Biochemist: An arginine stands out on a strand of this site, among loops rich in proline. The target is a DUF3515 domain-containing protein from Streptomycetaceae: MTRNIRGPLRLAAALTACTAVLAGCGGGDGYNLTKPPFSGSPACDTLTGKLPGKLGGYEKESSNVAGAAAWGDGDVIVYCGMPAPEAGAECVDEGGVDWVAQKPADDRTSKMFSTYDRNPSVQVRLRNEGTDASAVLSALGPAVQDIKAGKPCGTKG

The starting design is an 88-residue minibinder: GMNEEEIEILKDYIEQAEEYKKTSPTKLAYIIFDIMILLDDADAANPTPEFSGLVEEFSALKDEFFATGQENKDEIIDYAKDIYEAVQ

Computed backbone of the complex, before any changes:
């Protein structure tokens, strides 16, 4: 972990290192936060200000990357400022938001979801198979609702 | 730098990008972002001046790719291939 998600935690990391004799400080870096292409949208500033302190059973990590947030050392990642998924995709409604389930590009991501017909789009990545995707997406509803929805999933254009 | 697993993932991503360049601008956008994530992760784990320079250049091409509506799609994919060759 060399990203600034440990920057203000240097003192906390030192304290964690003292207790990590117990916890086994180690584990390789499993993720980094990459800036989404449209993270400069004002809607993403509003969204990131509403993100919950816990998500999927994980604690939120600090972030210095606009539009990006992580919980549990990358076990849940939220990107605000993504291009919208293709029209006509199948969706699930969670938290009052239509989400498109997408096939991750490799096995390092277990599940991936993007908001349907919201600009900018919000993408959620889950790295652990055991994480309750429905609970994660539902909990994000309040943060995502401020990005105006277009057409609901499954509607005729 | 990249480890062997990351190098194989990069190869697979490049193959997907070549396919999506022909078939789906949306999927191309997502796989270009995935390449950026992979490179950022690899650089964070094992930075060297040479590799970090490659990652920084890819990041600039990614910014151009999104800003221009994918006008540089051939260039950014070719640069990903150059990175793949450099990390062998």
């Amino acid at each position: 972990m060399t990203r600034n998600i440990r920057g203000p935690l240097r003192l906390a990391a030192a304290l964690t290192a003292c207790t990590a004799v117990l916890a086994g400080c180690g584990g390789g870096d499993g993720y980094n936060l990459t800036k989404p292409p449209f993270s400069g949208s004002p809607a993403c500033d509003t969204l990131t200000g509403k993100l919950p302190g816990k998500l999927g059973g994980y604690e939120k990590e600090s972030s210095n990357v606009a539009g990006a947030a992580a919980w549990g050392d990358g076990d849940v990642i939220v990107y605000c400022g993504m291009p919208a998924p293709e029209a006509g995709a199948e969706c699930v409604d969670e938290g009052g938001v239509d989400w498109v389930a997408q096939k991750p590009a490799d096995d390092r991501t277990s599940k991936m979801f993007s908001t349907y017909d919201r600009n900018p789009s919000v993408q959620v990545r889950l790295r652990n198979e055991g994480t309750d995707a429905s609970a994660v997406l539902s909990a994000l509803g309040p943060a995502v609702q401020d990005i105006k929805a277009g057409k609901p999933c499954g509607t005729k254009g | 730098g990249m480890n062997e697993e990351e190098i194989e993932i990069l190869k697979d991503y490049i193959e997907q990008a070549e396919e999506y360049k022909k078939t789906s601008p949306t999927k191309l956008a997502y796989i270009i972002f995935d390449i950026m994530i992979l490179l950022d992760d690899a650089d964070a784990a094992n930075p060297t001046p040479e590799f970090s320079g490659l990652v920084e250049e890819f990041s600039a091409l990614k910014d151009e790719f999104f800003a221009t509506g994918q006008e540089n799609k051939d260039e950014i994919i070719d640069y990903a291939k150059d990175i793949y060759e450099a990390v062998q």

Structural biologist: That is the target's Arg125, facing the binder's second helix. Every structure and effect here comes from comparing computed models, with nothing measured. Each candidate is judged against the reference, the best design so far.

Biochemist: Is D12L+Y13K an improvement on the starting design?

Structural biologist: In the first helix, Asp12 grazes target Ala105, while Tyr13 packs against Ala105 and Asp106 and hydrogen-bonds to the latter. The pair is predicted to be a large step backward. Leu12 finds no steady partner, and Lys13 only bonds to Ala105's backbone. Losing the ring's packing may be the cost.

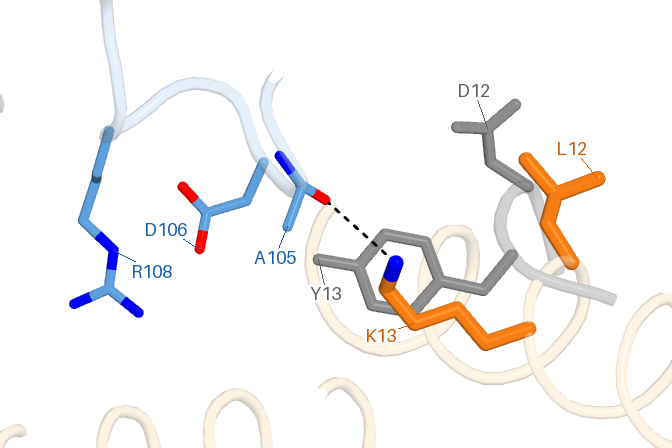
D12L+Y13K beside target Ala105, Asp106 and Arg108, with old side chains gray, new ones orange and target residues blue. In every panel, a dashed line is a polar contact in that particular model; only those that persist from model to model count as bonds in the text.

Biochemist: How does binding shift, if at all, with F33S+F66I?

Structural biologist: Phe33, in the second helix, lies against target Thr34 through Pro37, Tyr79 and Met82. Phe66, in the third, covers target Pro37, Phe38 and Pro83. Predicted binding drops sharply, and the candidate has no reliable placement. Both rings probably supply nonpolar surface that smaller side chains cannot replace.

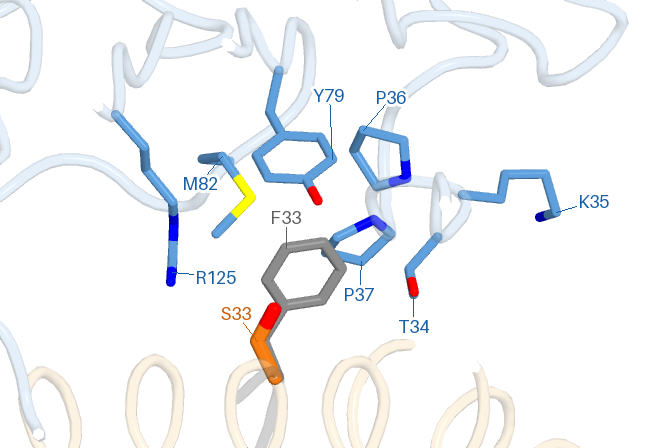
F33S laid onto the reference pose, near target Pro36, Pro37, Tyr79 and Met82.

Biochemist: Does D34S+D41T undermine what the reference does well?

Structural biologist: Asp34 forms a salt bridge with target Arg125. Asp41, further along the second helix, forms another with target Arg108, packs on Tyr31 and bonds to Asn32's backbone. The pair badly undermines predicted binding. No convincing pose emerges, plausibly because both arginines lose their opposing charges.

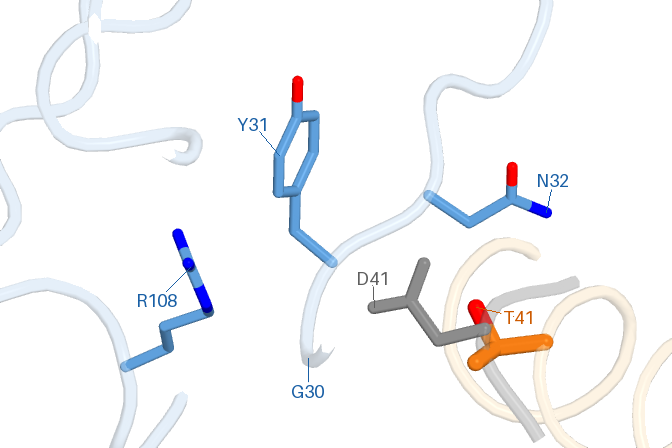
D41T near target Tyr31, Asn32 and Arg108.

Biochemist: With S24Y+A44K, would the complex be more or less stable?

Structural biologist: Ser24, in a loop, hydrogen-bonds to target Glu86, and Ala44 rests on target Asn32. The modelled complex is about equally stable, so the reference stays. Tyr24 has no lasting contact and Lys44 still meets Asn32, suggesting that the serine's bond is dispensable.

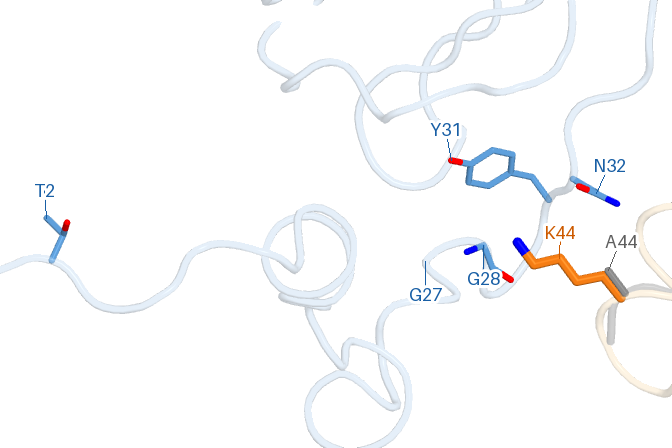
A44K near target Tyr31 and Asn32.

Biochemist: Is F33L+D41K an improvement?

Structural biologist: It replaces the ring against target Pro36 and Tyr79, and the acid paired with target Arg108. The prediction is much worse, with no trustworthy pose. Leucine lacks the ring's broad face, and lysine could repel the arginine; either might be responsible.

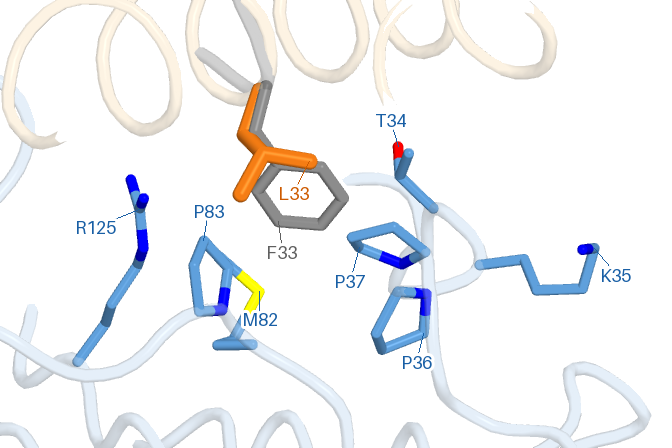
F33L laid onto the reference pose, near target Pro36, Pro37 and Met82.

Biochemist: Which way does I9L+Y13F move binding, if at all?

Structural biologist: Ile9 only brushes target Asp106 and Arg108, while Tyr13 provides packing and its bond to Asp106. Predicted binding moves up, and this becomes the reference. Leu9 now packs against both residues, and Phe13 stays on Ala105 and Asp106. Leucine's different branching may fit better, and the hydroxyl seems expendable.

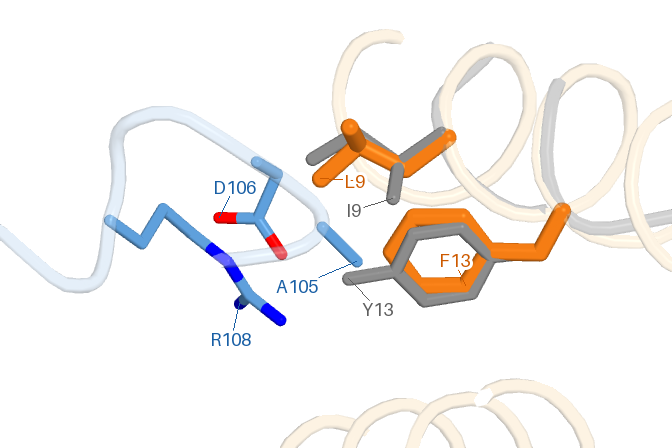
I9L+Y13F with the old binder laid onto the new pose, beside target Ala105, Asp106 and Arg108.

Biochemist: Does Q16R+Y30F undercut that reference?

Structural biologist: Gln16 hardly reaches target Ala105. Tyr30 bonds to the backbone of target Pro83 and packs on Pro83 and Pro85. The pair is predicted to build on the reference, and replaces it. In a shifted pose, Arg16 packs on Ala105 and bonds to its backbone, while Phe30 spreads across target Met82 through Pro85. Longer reach and fuller nonpolar contact could both contribute.

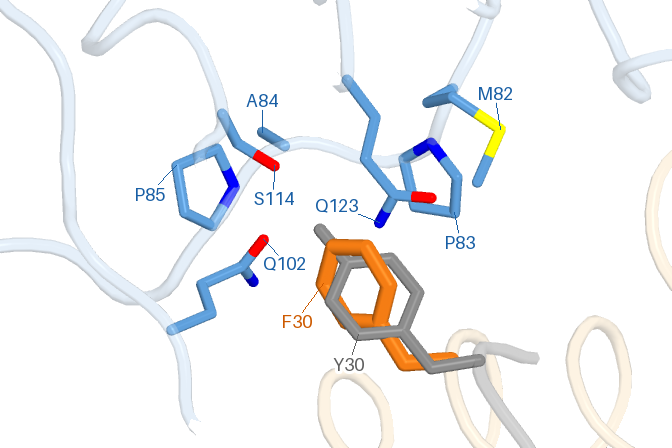
Y30F beside target Met82, Pro83, Ala84 and Pro85.

Biochemist: Would F30N+D41N make the complex more or less stable?

Structural biologist: Phe30 covers that nonpolar stretch, and Asp41 holds target Gly30 through Asn32 and Arg108. The complex is predicted to be far less stable. Asn30 only bonds to target Ala84's backbone, and Asn41 loses the salt bridge and backbone bond. The pose moves, bringing Ala44 onto target Gly30 but costing first-helix contacts. Lost packing and charge probably both matter.

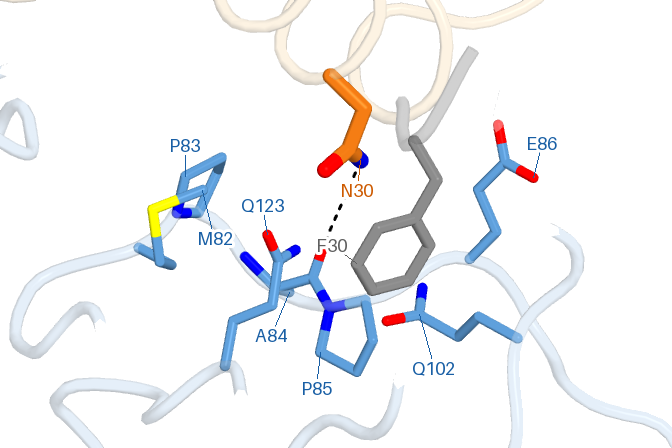
F30N beside target Met82 through Glu86.

Biochemist: Does F33Y+E56K improve on the reference?

Structural biologist: Phe33 sits against the target's Thr34 to Pro37 loop; Glu56, in the third helix, has no steady contact. This is a large predicted setback. Tyr33 bonds to target Thr34's backbone but loses Lys35 as the pose shifts, while Lys56 remains unengaged. The hydroxyl may fit poorly here, though the charge reversal could also contribute.

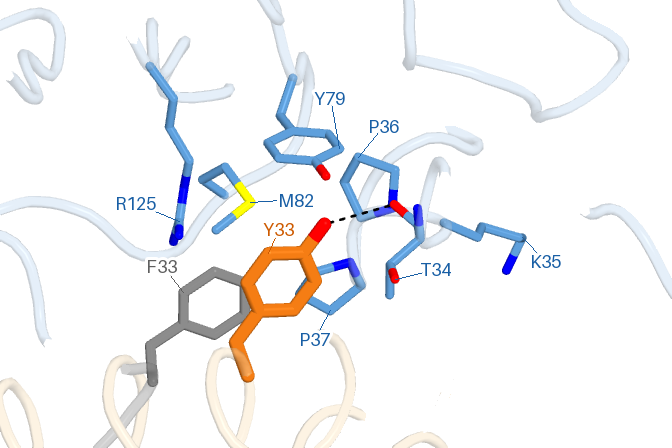
F33Y among target Thr34 through Pro37, Tyr79 and Met82.

Biochemist: What happens to binding with R16L+D34S?

Structural biologist: Both residues touch target Ala105, Arg16 bonding to its backbone and Asp34 also pairing with Arg125. Computed binding falls steeply. Leu16 loses steady contact and Ser34 scarcely reaches Arg125. The binder shifts, shedding some packing at Leu9, Phe30 and Phe66, so those polar links may help seat the helices.

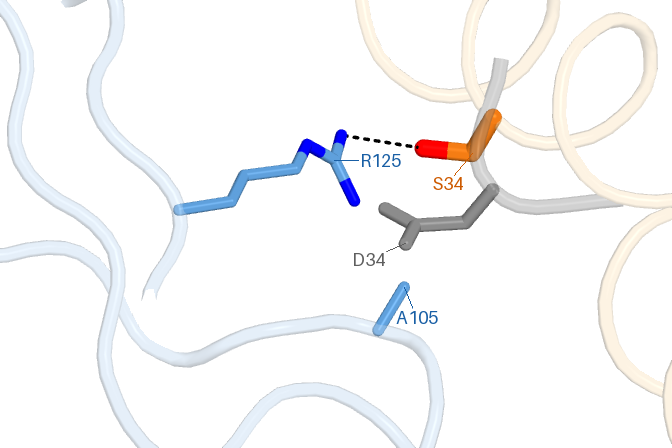
D34S near target Ala105 and Arg125.

Biochemist: Does A44Q+E56L undermine the reference?

Structural biologist: Ala44 touches target Asn32, and Glu56 has no regular partner. The candidate keeps pace in the predictions and isn't carried forward. Gln44 still rests on Asn32 and Leu56 stays unengaged, so both positions appear fairly tolerant.

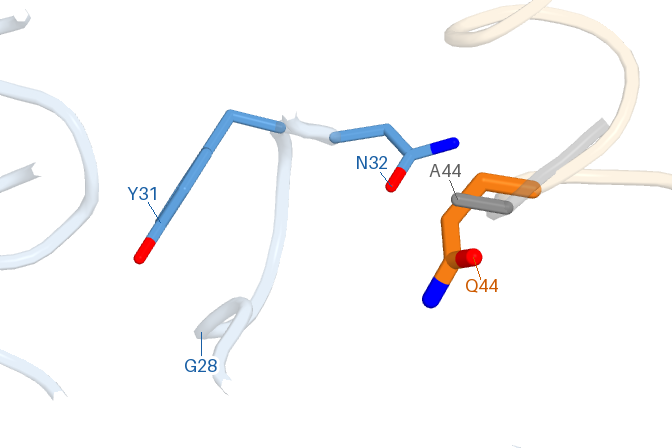
A44Q near target Tyr31 and Asn32.

Biochemist: How stable would the complex be with D34W+S52L?

Structural biologist: Asp34 pairs with target Arg125, while third-helix Ser52 has no consistent contact. Predicted stability is much lower. Leu52 gains nothing, and Trp34 packs on target Pro104 and Met112 in a shifted pose that loses first-helix contacts with Ala105 and Asp106. Bulk seems a poor substitute for the salt bridge.

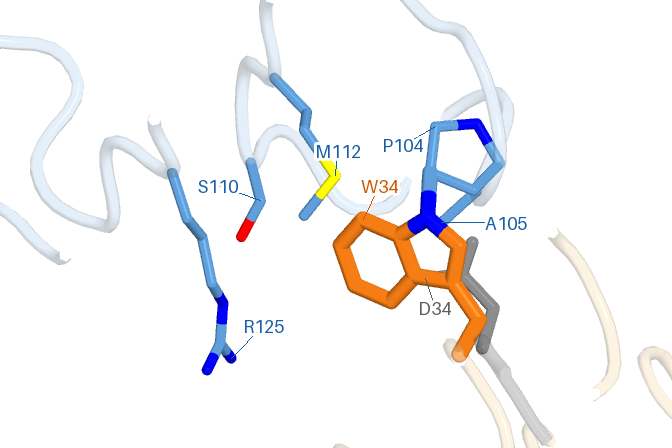
D34W near target Pro104, Met112 and Arg125.

Biochemist: Is F13H+D63N an improvement?

Structural biologist: Phe13 packs on target Ala105 and Asp106, and Asp63 skims target Lys35. It's predicted to be a step backward. His13 keeps both partners and Asn63 has none, but the pose moves and Arg16 loses its backbone bond. A smaller, more polar ring may seat that helix less well, though the contacts don't settle the cause.

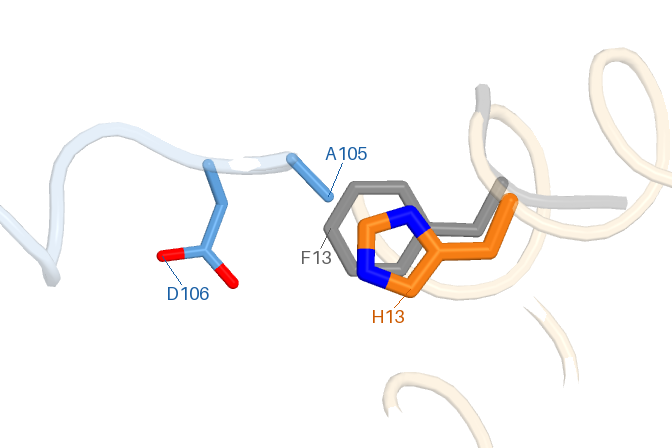
F13H beside target Ala105 and Asp106.

Biochemist: Does binding shift with F30Y+D41N?

Structural biologist: Phe30 spans target Met82 through Pro85, and Asp41 pairs with target Arg108. Predicted binding shifts far downward. Tyr30 regains its bond to Pro83 but leaves Met82 and Ala84. Asn41 keeps its bond to target Asn32 without the salt bridge, and Leu9's packing and Arg16's bond vanish. The charge probably matters, although the tyrosine may share the blame.

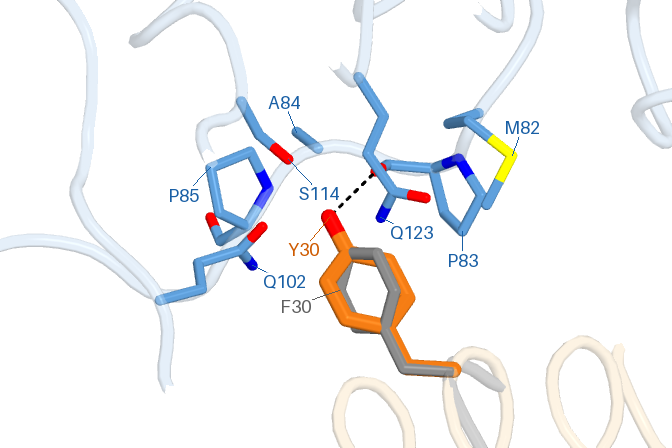
F30Y near target Met82 through Pro85 and Gln102.

Biochemist: Does D40N+F66V weaken what the reference does?

Structural biologist: Asp40 hydrogen-bonds to target Thr34, and Phe66 covers target Pro37, Phe38 and Pro83. The models say it does, severely. As the pose shifts, Asn40 keeps that bond and adds a backbone bond to target Asn32, but Val66 misses Pro83. Valine may be too short, though the lost charge could also count.

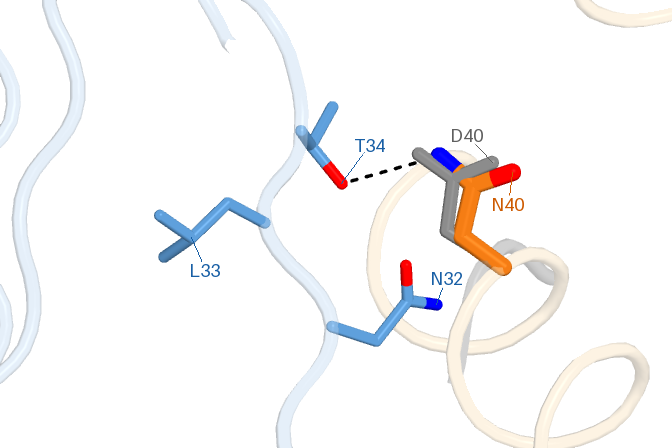
D40N beside target Asn32, Leu33 and Thr34.

Biochemist: Which design comes out best overall?

Structural biologist: The one carrying I9L+Y13F+Q16R+Y30F, with a confidently modelled interface and predicted binding far better than the start: GMNEEEIELLKDFIERAEEYKKTSPTKLAFIIFDIMILLDDADAANPTPEFSGLVEEFSALKDEFFATGQENKDEIIDYAKDIYEAVQ

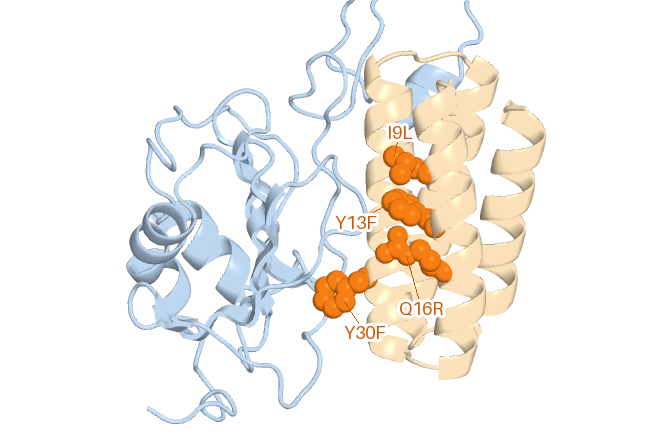
The whole final complex, target pale blue and binder pale orange, with side chains that differ from the start as orange spheres.

Biochemist: What does this target want from a binder?

Structural biologist: The predictions favor phenylalanines at binder positions 30, 33 and 66 against the target's prolines, Met82, Tyr79 and Phe38. They favor aspartates at 34 and 41 opposite target Arg125 and Arg108, and Leu9, Phe13 and Arg16 along the target's Ala105 to Arg108 loop. Binder positions 24, 44 and 56 look more forgiving. The models argue against shrinking those rings, making them more polar, or removing either acid. Because mutations come in pairs, each individual preference remains an inference.